Designing a nanobody against a PqqD family protein

The target is a PqqD family protein from Nocardiaceae: MQLRSQDLAVSQLDDETVLLDLRKSSYISIKGSGVELVRLLSDNRSETDLVSALVAKFDVGEAQAATDVRQFLDGMRDRGLLDE

The starting nanobody, numbered sequentially along its chain, is: EVQLVESGGGLVQPGGSLRLSCAASGRTSSLYRMGWFRQAPGKGRELVASIRLSDGRTYYPDSVEGRFTISRDNAKRMVYLQMNSLRAEDTAVYYCAANEGFDGKGGDSYWGQGTQVTVSS

Predicted starting complex, target first:
């Protein structure tokens, strides 16, 4: 899965990511661990890749990282922001 | 709900200045970031300035860097865009926008109706 490549403007800030969904005119500020997840999703990634990255970068257990990744990906899917 | 109302647009000559204002009302305590977007005829909407409400951290794309300044007054629930050294390519409808931040949940966004800025000699 990866971030949608069409009709999506992305601005990477130091500690957050701003998305403009040009299809829906939605203004989205990504915060927290989602900033790293969106950075990784510039390429094709598995859910396992994303969980491992959160565990490696943040002080979080694997079970909690898996929960956070799933919730984040579900929110992204609900908005149509992923290519899978 | 959050409502956003822009003012301050108009006609200005190249090299001139304008200041846009955005008033936020309603349930504004949940807002995370506010910004200014613009849309020229036949083009997509683009971000021109944004500000994080908690600490005032700002962002500008290269096309406006050094010419536009976003600022806020949290007590008045106001955001401003000072636009200097205006050029013809800055002609657009300018929109105030706000969002609630997204971390897997939330992330609602709100838009004003827009104010026209025209830079013409």
């Amino acid at each position: 899965m990866q971030l949608r490549s069409q009709d999506l403007a992305v601005s990477q800030l130091d500690d957050e990511t701003v998305l403009l969904d040009l299809r829906k005119s939605s203004y989205i500020s990504i915060k927290g661990s989602g900033v790293e997840l969106v950075r990784l999703l510039s390429d094709n990634r598995s859910e396992t890749d994303l969980v491992s990255a959160l565990v490696a970068k943040f002080d979080v257990g694997e079970a909690q990282a898996a929960t956070d990744v799933r919730q984040f990906l579900d929110g992204m899917r609900d908005r149509g922001l992923l290519d899978e | 709900e959050v409502q956003l109302v822009e003012s301050g647009g108009g006609l200005v000559q190249p090299g001139g200045s304008l200041r846009l204002s955005c008033a936020a009302s309603g349930r504004t305590s949940s807002l995370y970031r506010m910004g200014w977007f613009r849309q020229a005829p036949g083009k997509g909407r683009e971000l021109v300035a944004s500000i994080r409400l908690s600490d005032g951290r700002t962002y500008y794309p290269d096309s406006v860097e050094g010419r536009f300044t976003i600022s806020r007054d949290n007590a008045k629930r106001m955001v401003y865009l000072q636009m200097n050294s205006l050029r013809a390519e800055d002609t657009a409808v300018y929109y105030c926008a706000a969002n609630e931040g997204f971390d897997g949940k939330g992330g609602d966004s709100y838009w004003g109706q827009g104010t026209q800025v025209t830079v013409s000699s």

All structures and binding effects here are computed rather than measured, so they may be mistaken.

Q: Binder Lys105, in CDR3, rests against target Gln71. What does Lys105Ser do?

A: Predicted binding is essentially unchanged, and the starting design remains the parent sequence. Serine only grazes Gln71, which suggests that the lysine's contact contributes little.

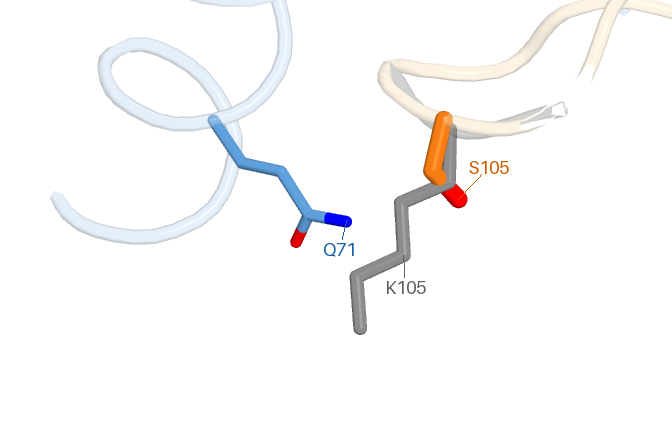
Lys105Ser beside target Gln71, with the old side chain gray, the new one orange and target residues blue. Dashes in these pictures mark polar contacts in a single prediction; the text goes by what most predictions agree on, which may be fewer bonds.

Q: Binder Ser109, in CDR3, touches target Tyr27 and hydrogen-bonds to its backbone. How does Ser109Asp fare?

A: Predicted binding is improved, and Asp109 joins the parent sequence. Aspartate keeps the serine's contacts and also reaches target Ser26, while the backbone of binder Gly107 gains a hydrogen bond to target Arg79. A somewhat larger polar group may seat the loop more snugly.

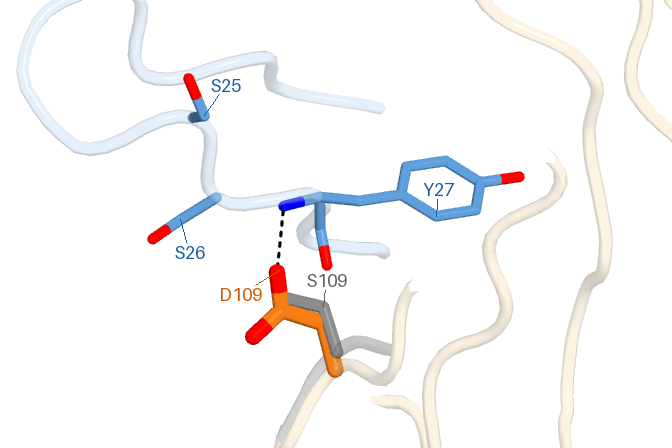
Ser109Asp with target Ser25, Ser26 and Tyr27.

Q: Binder Arg57, in CDR2, forms a salt bridge with target Asp14, and binder Gly104, in CDR3, skims target Gln71, Phe72 and Gly75. What follows from Arg57Met+Gly104Thr?

A: The pair ranks worse and is dropped. Methionine gives up the salt bridge and only brushes target Glu16. Threonine contacts Gln71, but binder Gly106 loses its backbone hydrogen bond to target Arg79. Either mutation could be responsible.

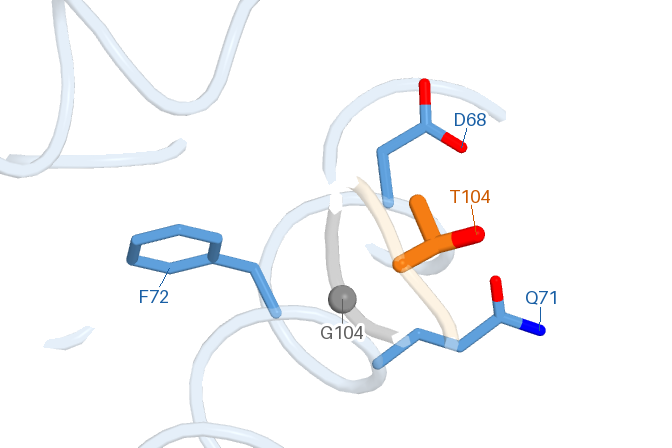
Gly104Thr with target Asp68, Gln71 and Phe72.

Q: What if binder Gly104, lightly touching that same target helix, changes alone through Gly104Arg?

A: Computed binding goes down, so glycine stays. Arginine makes a salt bridge with target Asp68 and contacts Gln71, yet binder Phe102 loses contact with target Ile28, and binder Gly107 loses its bond to target Arg79. Glycine may allow a loop shape worth more than the added charge pair.

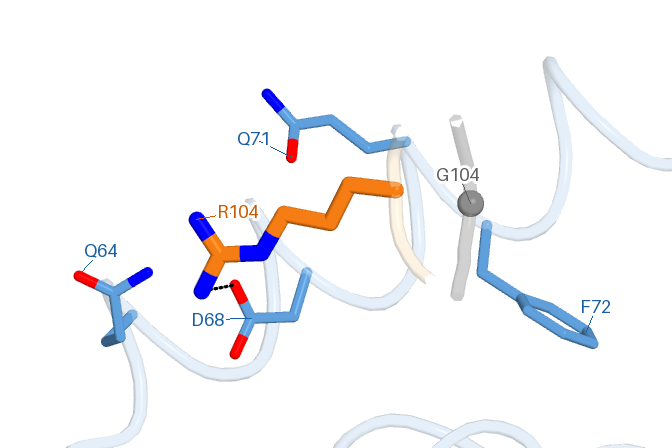
Gly104Arg with target Gln64, Asp68, Gln71 and Phe72.

Q: In CDR1, binder Tyr32 hydrogen-bonds to target Glu16 and lies against it, Ser29 and Lys31, while binder Gly35 hardly reaches target Tyr27. What does Tyr32His+Gly35Ile bring?

A: Predicted binding is stronger, and both mutations are carried forward. Histidine keeps the Glu16 hydrogen bond with a smaller ring, and isoleucine meets target Val18 and Tyr27. Binder Arg33 trades its packing against Tyr27 for contact with target Leu13 and hydrogen bonds to Tyr27 and Ser29. CDR1 may fit the target's strands better, but this round cannot divide the credit.

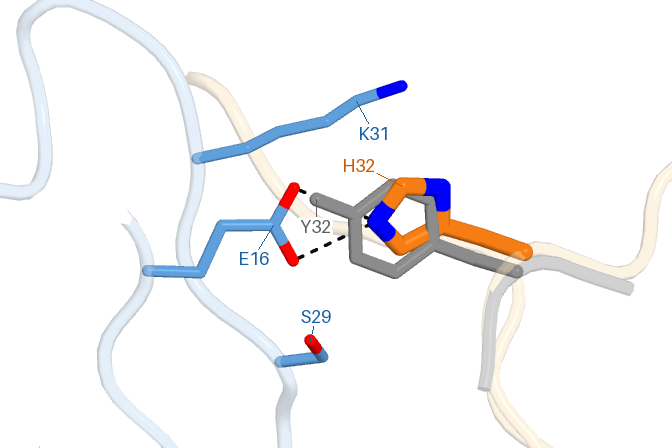
Tyr32His with target Glu16, Ser29 and Lys31.

Q: Binder Phe102, in CDR3, nestles among target Ile28, Phe72 and Gly75, and its backbone pairs with those of target Ser29 and Lys31. What is the effect of Phe102Leu?

A: Predicted binding is reduced, and the parent sequence stands. Leucine makes only glancing contact with Ser29 and Lys31, and binder Asn99 loses hydrogen bonds to the target backbone. The broad aromatic ring probably anchors the loop in a way that leucine cannot.

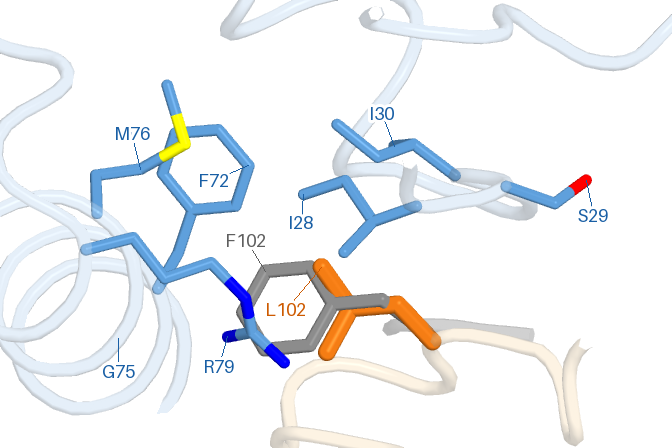
Phe102Leu with target residues including Ile28, Phe72 and Gly75.

Q: Binder Ala97, at the base of CDR3, sits against target Tyr27. How does Ala97Ile compare?

A: It ranks far worse and is discarded. Although larger, isoleucine scarcely contacts Tyr27, and the backbones of binder Arg33 and Asn99 lose their hydrogen bonds to that residue. The branched side chain likely crowds a space suited to a methyl group.

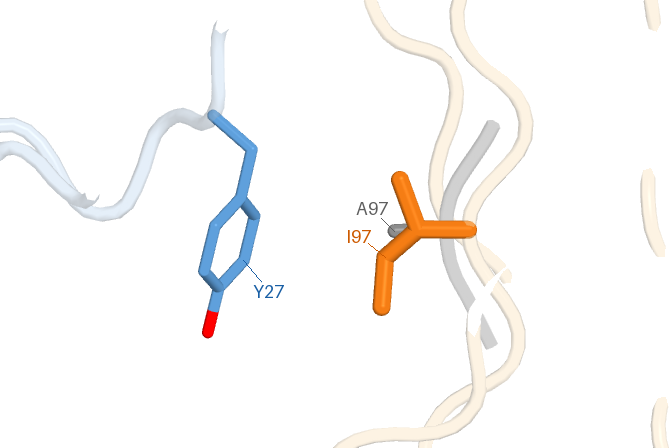
Ala97Ile beside target Tyr27.

Q: Binder Ile35 contacts target Val18 and Tyr27. What happens when Ile35Gly restores the starting residue?

A: Predicted binding is about the same, and the parent sequence keeps Ile35. Glycine hardly meets Tyr27, but binder Arg33 settles back against that ring and binder Ser50 hydrogen-bonds to it, perhaps compensating. Since His32 is still present, the earlier gain probably owes more to Tyr32His.

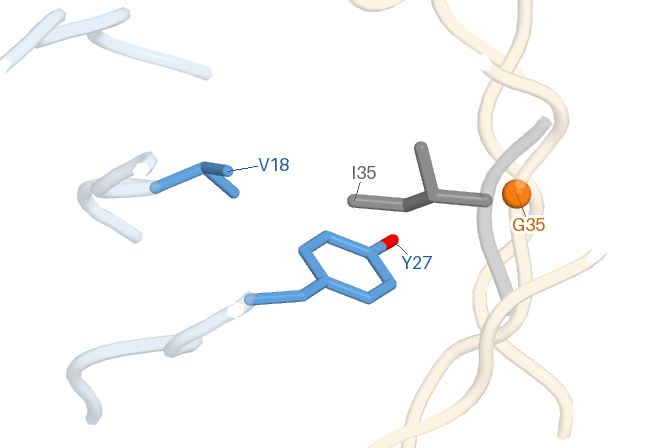
Ile35Gly with target Val18 and Tyr27.

Q: Binder Ser50, in CDR2, makes faint contact with target Leu13. What comes of Ser50Leu?

A: Computed binding goes down sharply, and serine is retained. The nanobody can no longer be placed reliably on the target, so no contacts explain the loss. Lack of room for leucine is one possibility.

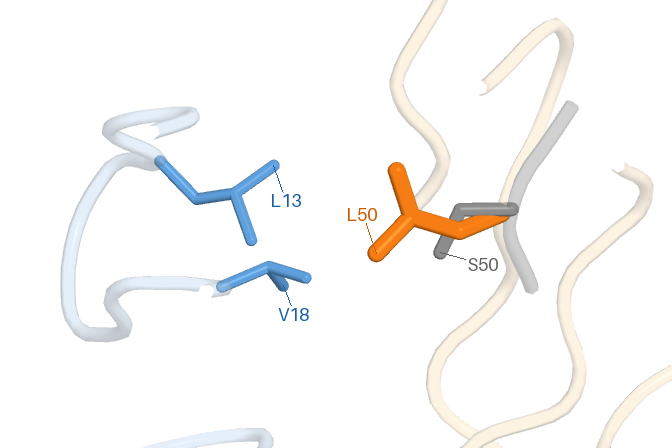
Ser50Leu with target Leu13 and Val18.

Q: Binder Ile35 lies against target Val18 and Tyr27, and binder Arg52, in CDR2, forms salt bridges with target Asp15 and Glu16. How does Ile35Met+Arg52Lys rank?

A: It ranks worse, and neither mutation is kept. Methionine preserves the isoleucine's contacts, but lysine pairs only with Asp15, and binder Arg33 loses hydrogen bonds to target Tyr27 and Ser29. Arginine's wide charged tip may span neighboring acids better, although the mutations are not tested separately.

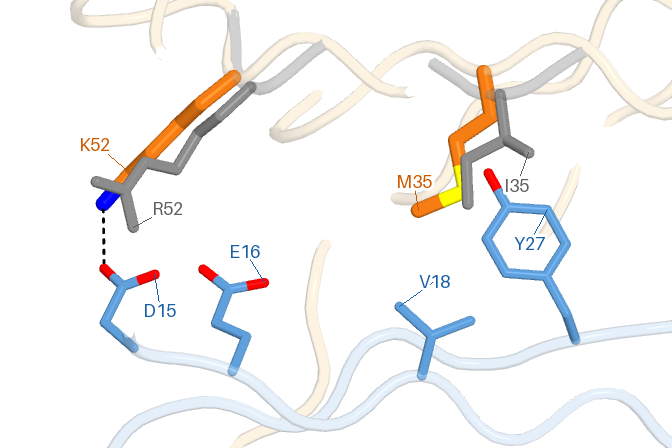
Ile35Met+Arg52Lys with target Asp15, Glu16, Val18 and Tyr27.

Q: Binder Asp109 touches target Ser26 and Tyr27 and hydrogen-bonds to the Tyr27 backbone. What does Asp109Leu do?

A: It is predicted to diminish binding greatly, so aspartate stays. No dependable model of the complex emerges. Leucine's side chain cannot make the hydrogen bond that serine and aspartate both provide, a plausible cause.

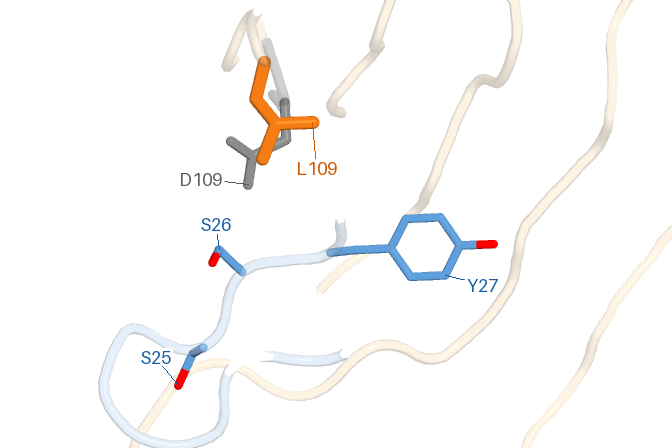
Asp109Leu with target Ser25, Ser26 and Tyr27.

Q: With binder Ile35 against target Val18 and Tyr27, and binder Arg57 paired with target Asp14, what results from Ile35Tyr+Arg57Glu?

A: Predicted binding is weaker, and the pair is set aside. Tyrosine keeps touching Tyr27 and hydrogen-bonds to target Ser29 but leaves Val18. Glutamate puts a negative charge beside Asp14, and binder Arg52 loses its bridge to target Glu16. Repulsion and added bulk could both contribute.

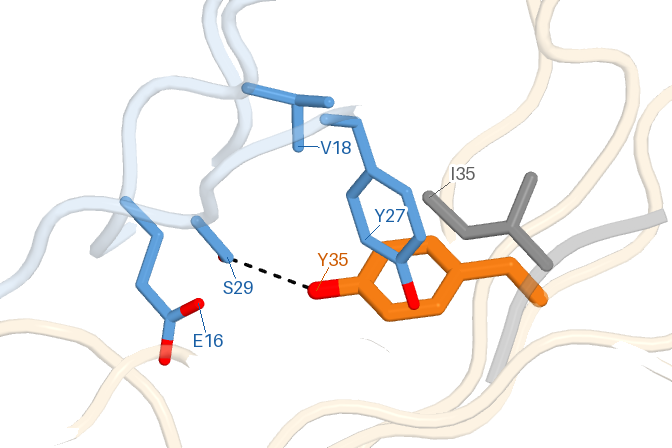
Ile35Tyr with target Glu16, Val18, Tyr27 and Ser29.

Q: Binder Arg33, in CDR1, forms a salt bridge with target Glu16, touches Leu13, and hydrogen-bonds to Ser29 and, through its own backbone, Tyr27. How does Arg33Tyr fare?

A: Predicted binding is much weaker, and arginine remains. The modelled placement is too uncertain to show new contacts. A rigid, neutral ring presumably cannot replace a flexible positive side chain beside Glu16.

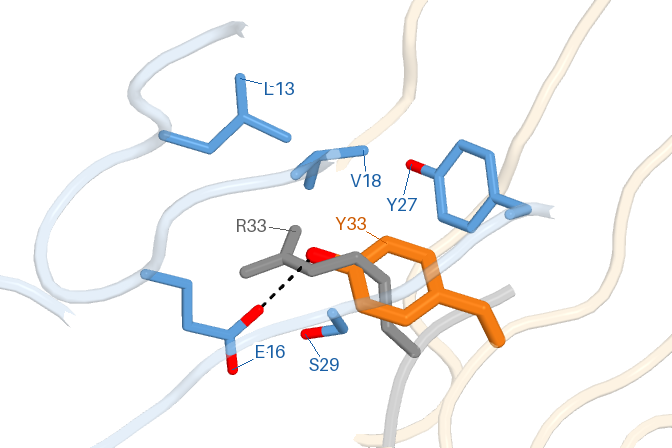
Arg33Tyr with target Leu13, Glu16, Val18, Tyr27 and Ser29.

Q: Binder Phe102 sets its ring among target Ile28, Phe72 and Gly75. What about Phe102Val?

A: Computed binding goes down, and the mutation is dropped. Valine leans on target Lys31 instead, while binder Asp103 takes over hydrogen bonding to the backbone of target Ser29 and Lys31. As with leucine, a smaller side chain seems unable to fill the hollow between strand and helix.

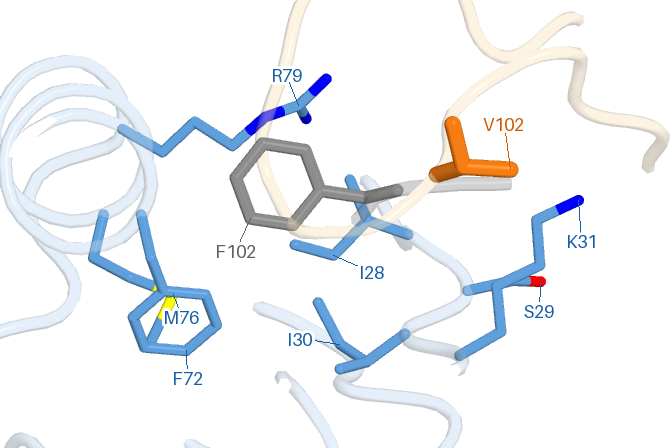
Phe102Val with target residues including Ile28, Lys31 and Phe72.

Q: Binder Tyr59, in CDR2, contacts target Leu13, and binder Gly104 grazes target Gln71 and Phe72. What does Tyr59Thr+Gly104Tyr yield?

A: Predicted binding is reduced, leaving the parent sequence as it is. Threonine still reaches Leu13. The new tyrosine contacts target Asp68, Gln71 and Phe72 and hydrogen-bonds to target Ser33, but binder Asn99 loses bonds to the target backbone. Replacing glycine may again distort CDR3, though a cost from Tyr59Thr cannot be excluded.

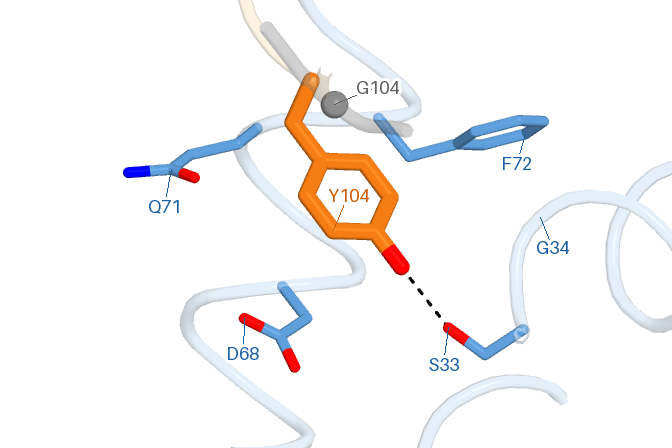
Gly104Tyr with target Ser33, Gly34, Asp68, Gln71 and Phe72.

Q: Binder Arg57 lies against target Asp14 in a salt bridge. What does Arg57Trp do alone?

A: It ranks worse and is not adopted. Tryptophan touches target Leu13 and Asp14 but carries no charge. The salt bridge appears more valuable than extra nonpolar contact, consistent with the rounds containing methionine or glutamate here.

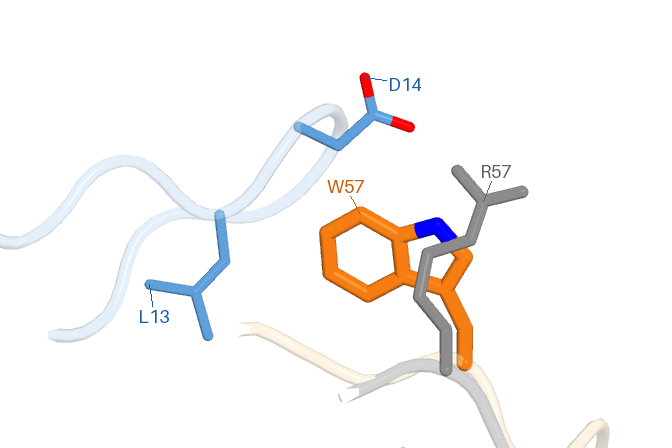
Arg57Trp with target Leu13 and Asp14.

Q: Binder Gly101, in CDR3, just brushes target Ser29 and Lys31. How does Gly101Ala compare?

A: It is predicted to boost binding and enters the parent sequence. Alanine rests against Lys31. New hydrogen bonds link binder Asn99, Asp103 and Asp109 to target Ser29, Gln71 and Ser26 respectively, though some contacts go, including binder Arg33's bond to Ser29. The methyl group may fill a small gap and steady the loop.

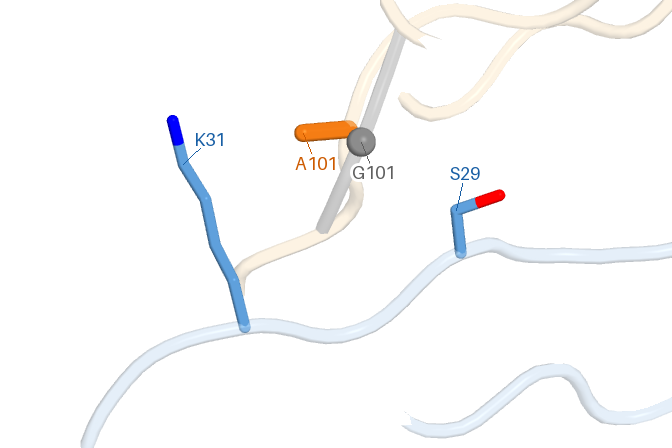
Gly101Ala with target Ser29 and Lys31.

Q: Binder Asn99, in CDR3, lies against target Tyr27, hydrogen-bonds with it through both backbone and side chain, and also bonds to target Ser29. What follows from Asn99Phe?

A: Predicted binding is greatly reduced, and asparagine is kept. The complex cannot be modelled with confidence. Phenylalanine lacks the amide that donates and accepts hydrogen bonds, and its ring may also be too large.

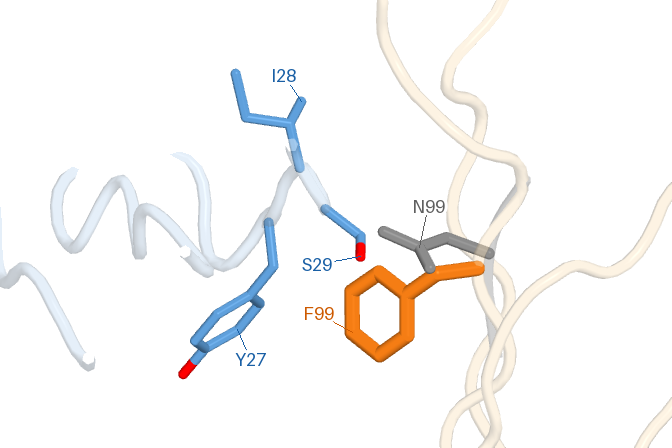
Asn99Phe with target Tyr27, Ile28 and Ser29.

The best design overall carries Tyr32His+Gly35Ile+Gly101Ala+Ser109Asp. It ranks far better than the start, and its interface is predicted with confidence.

Its sequence is: EVQLVESGGGLVQPGGSLRLSCAASGRTSSLHRMIWFRQAPGKGRELVASIRLSDGRTYYPDSVEGRFTISRDNAKRMVYLQMNSLRAEDTAVYYCAANEAFDGKGGDDYWGQGTQVTVSS

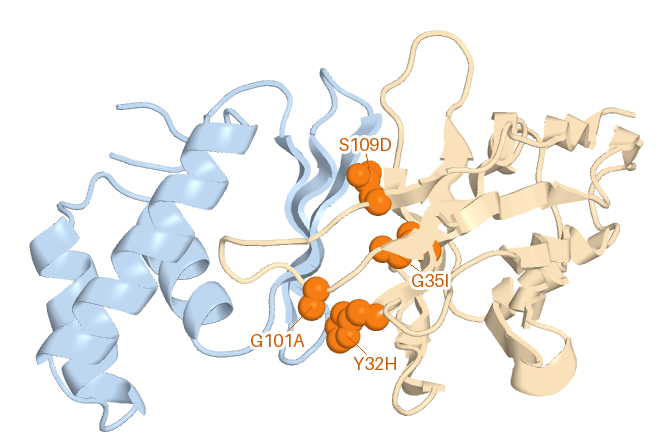
The final complex, with the target pale blue, the binder pale orange and the side chains that differ from the start as orange spheres.

Against this target, the predictions favor positive charge facing its acidic Asp14, Asp15 and Glu16, supplied by arginines at binder positions 33, 52 and 57, with binder His32 hydrogen-bonding alongside. Along the target strand from Ser26 to Ser29, they favor compact polar side chains, namely binder Asn99 and Asp109. Target Tyr27 is surrounded by a small binder Ala97, by Ile35, where glycine does about as well, and by the framework's Phe37 and Trp111, which are never varied.

Between the target's strand and helix, the predictions favor an aromatic anchor at binder position 102, with alanine at 101 and glycine at 104, while position 105 tolerates serine. They disfavor bulky nonpolar side chains at binder positions 50, 97, 99 and 109, smaller ones at 102, and removal of the positive charges. Extra contacts from a larger side chain tend not to raise predicted binding when they come at the cost of existing hydrogen bonds and salt bridges.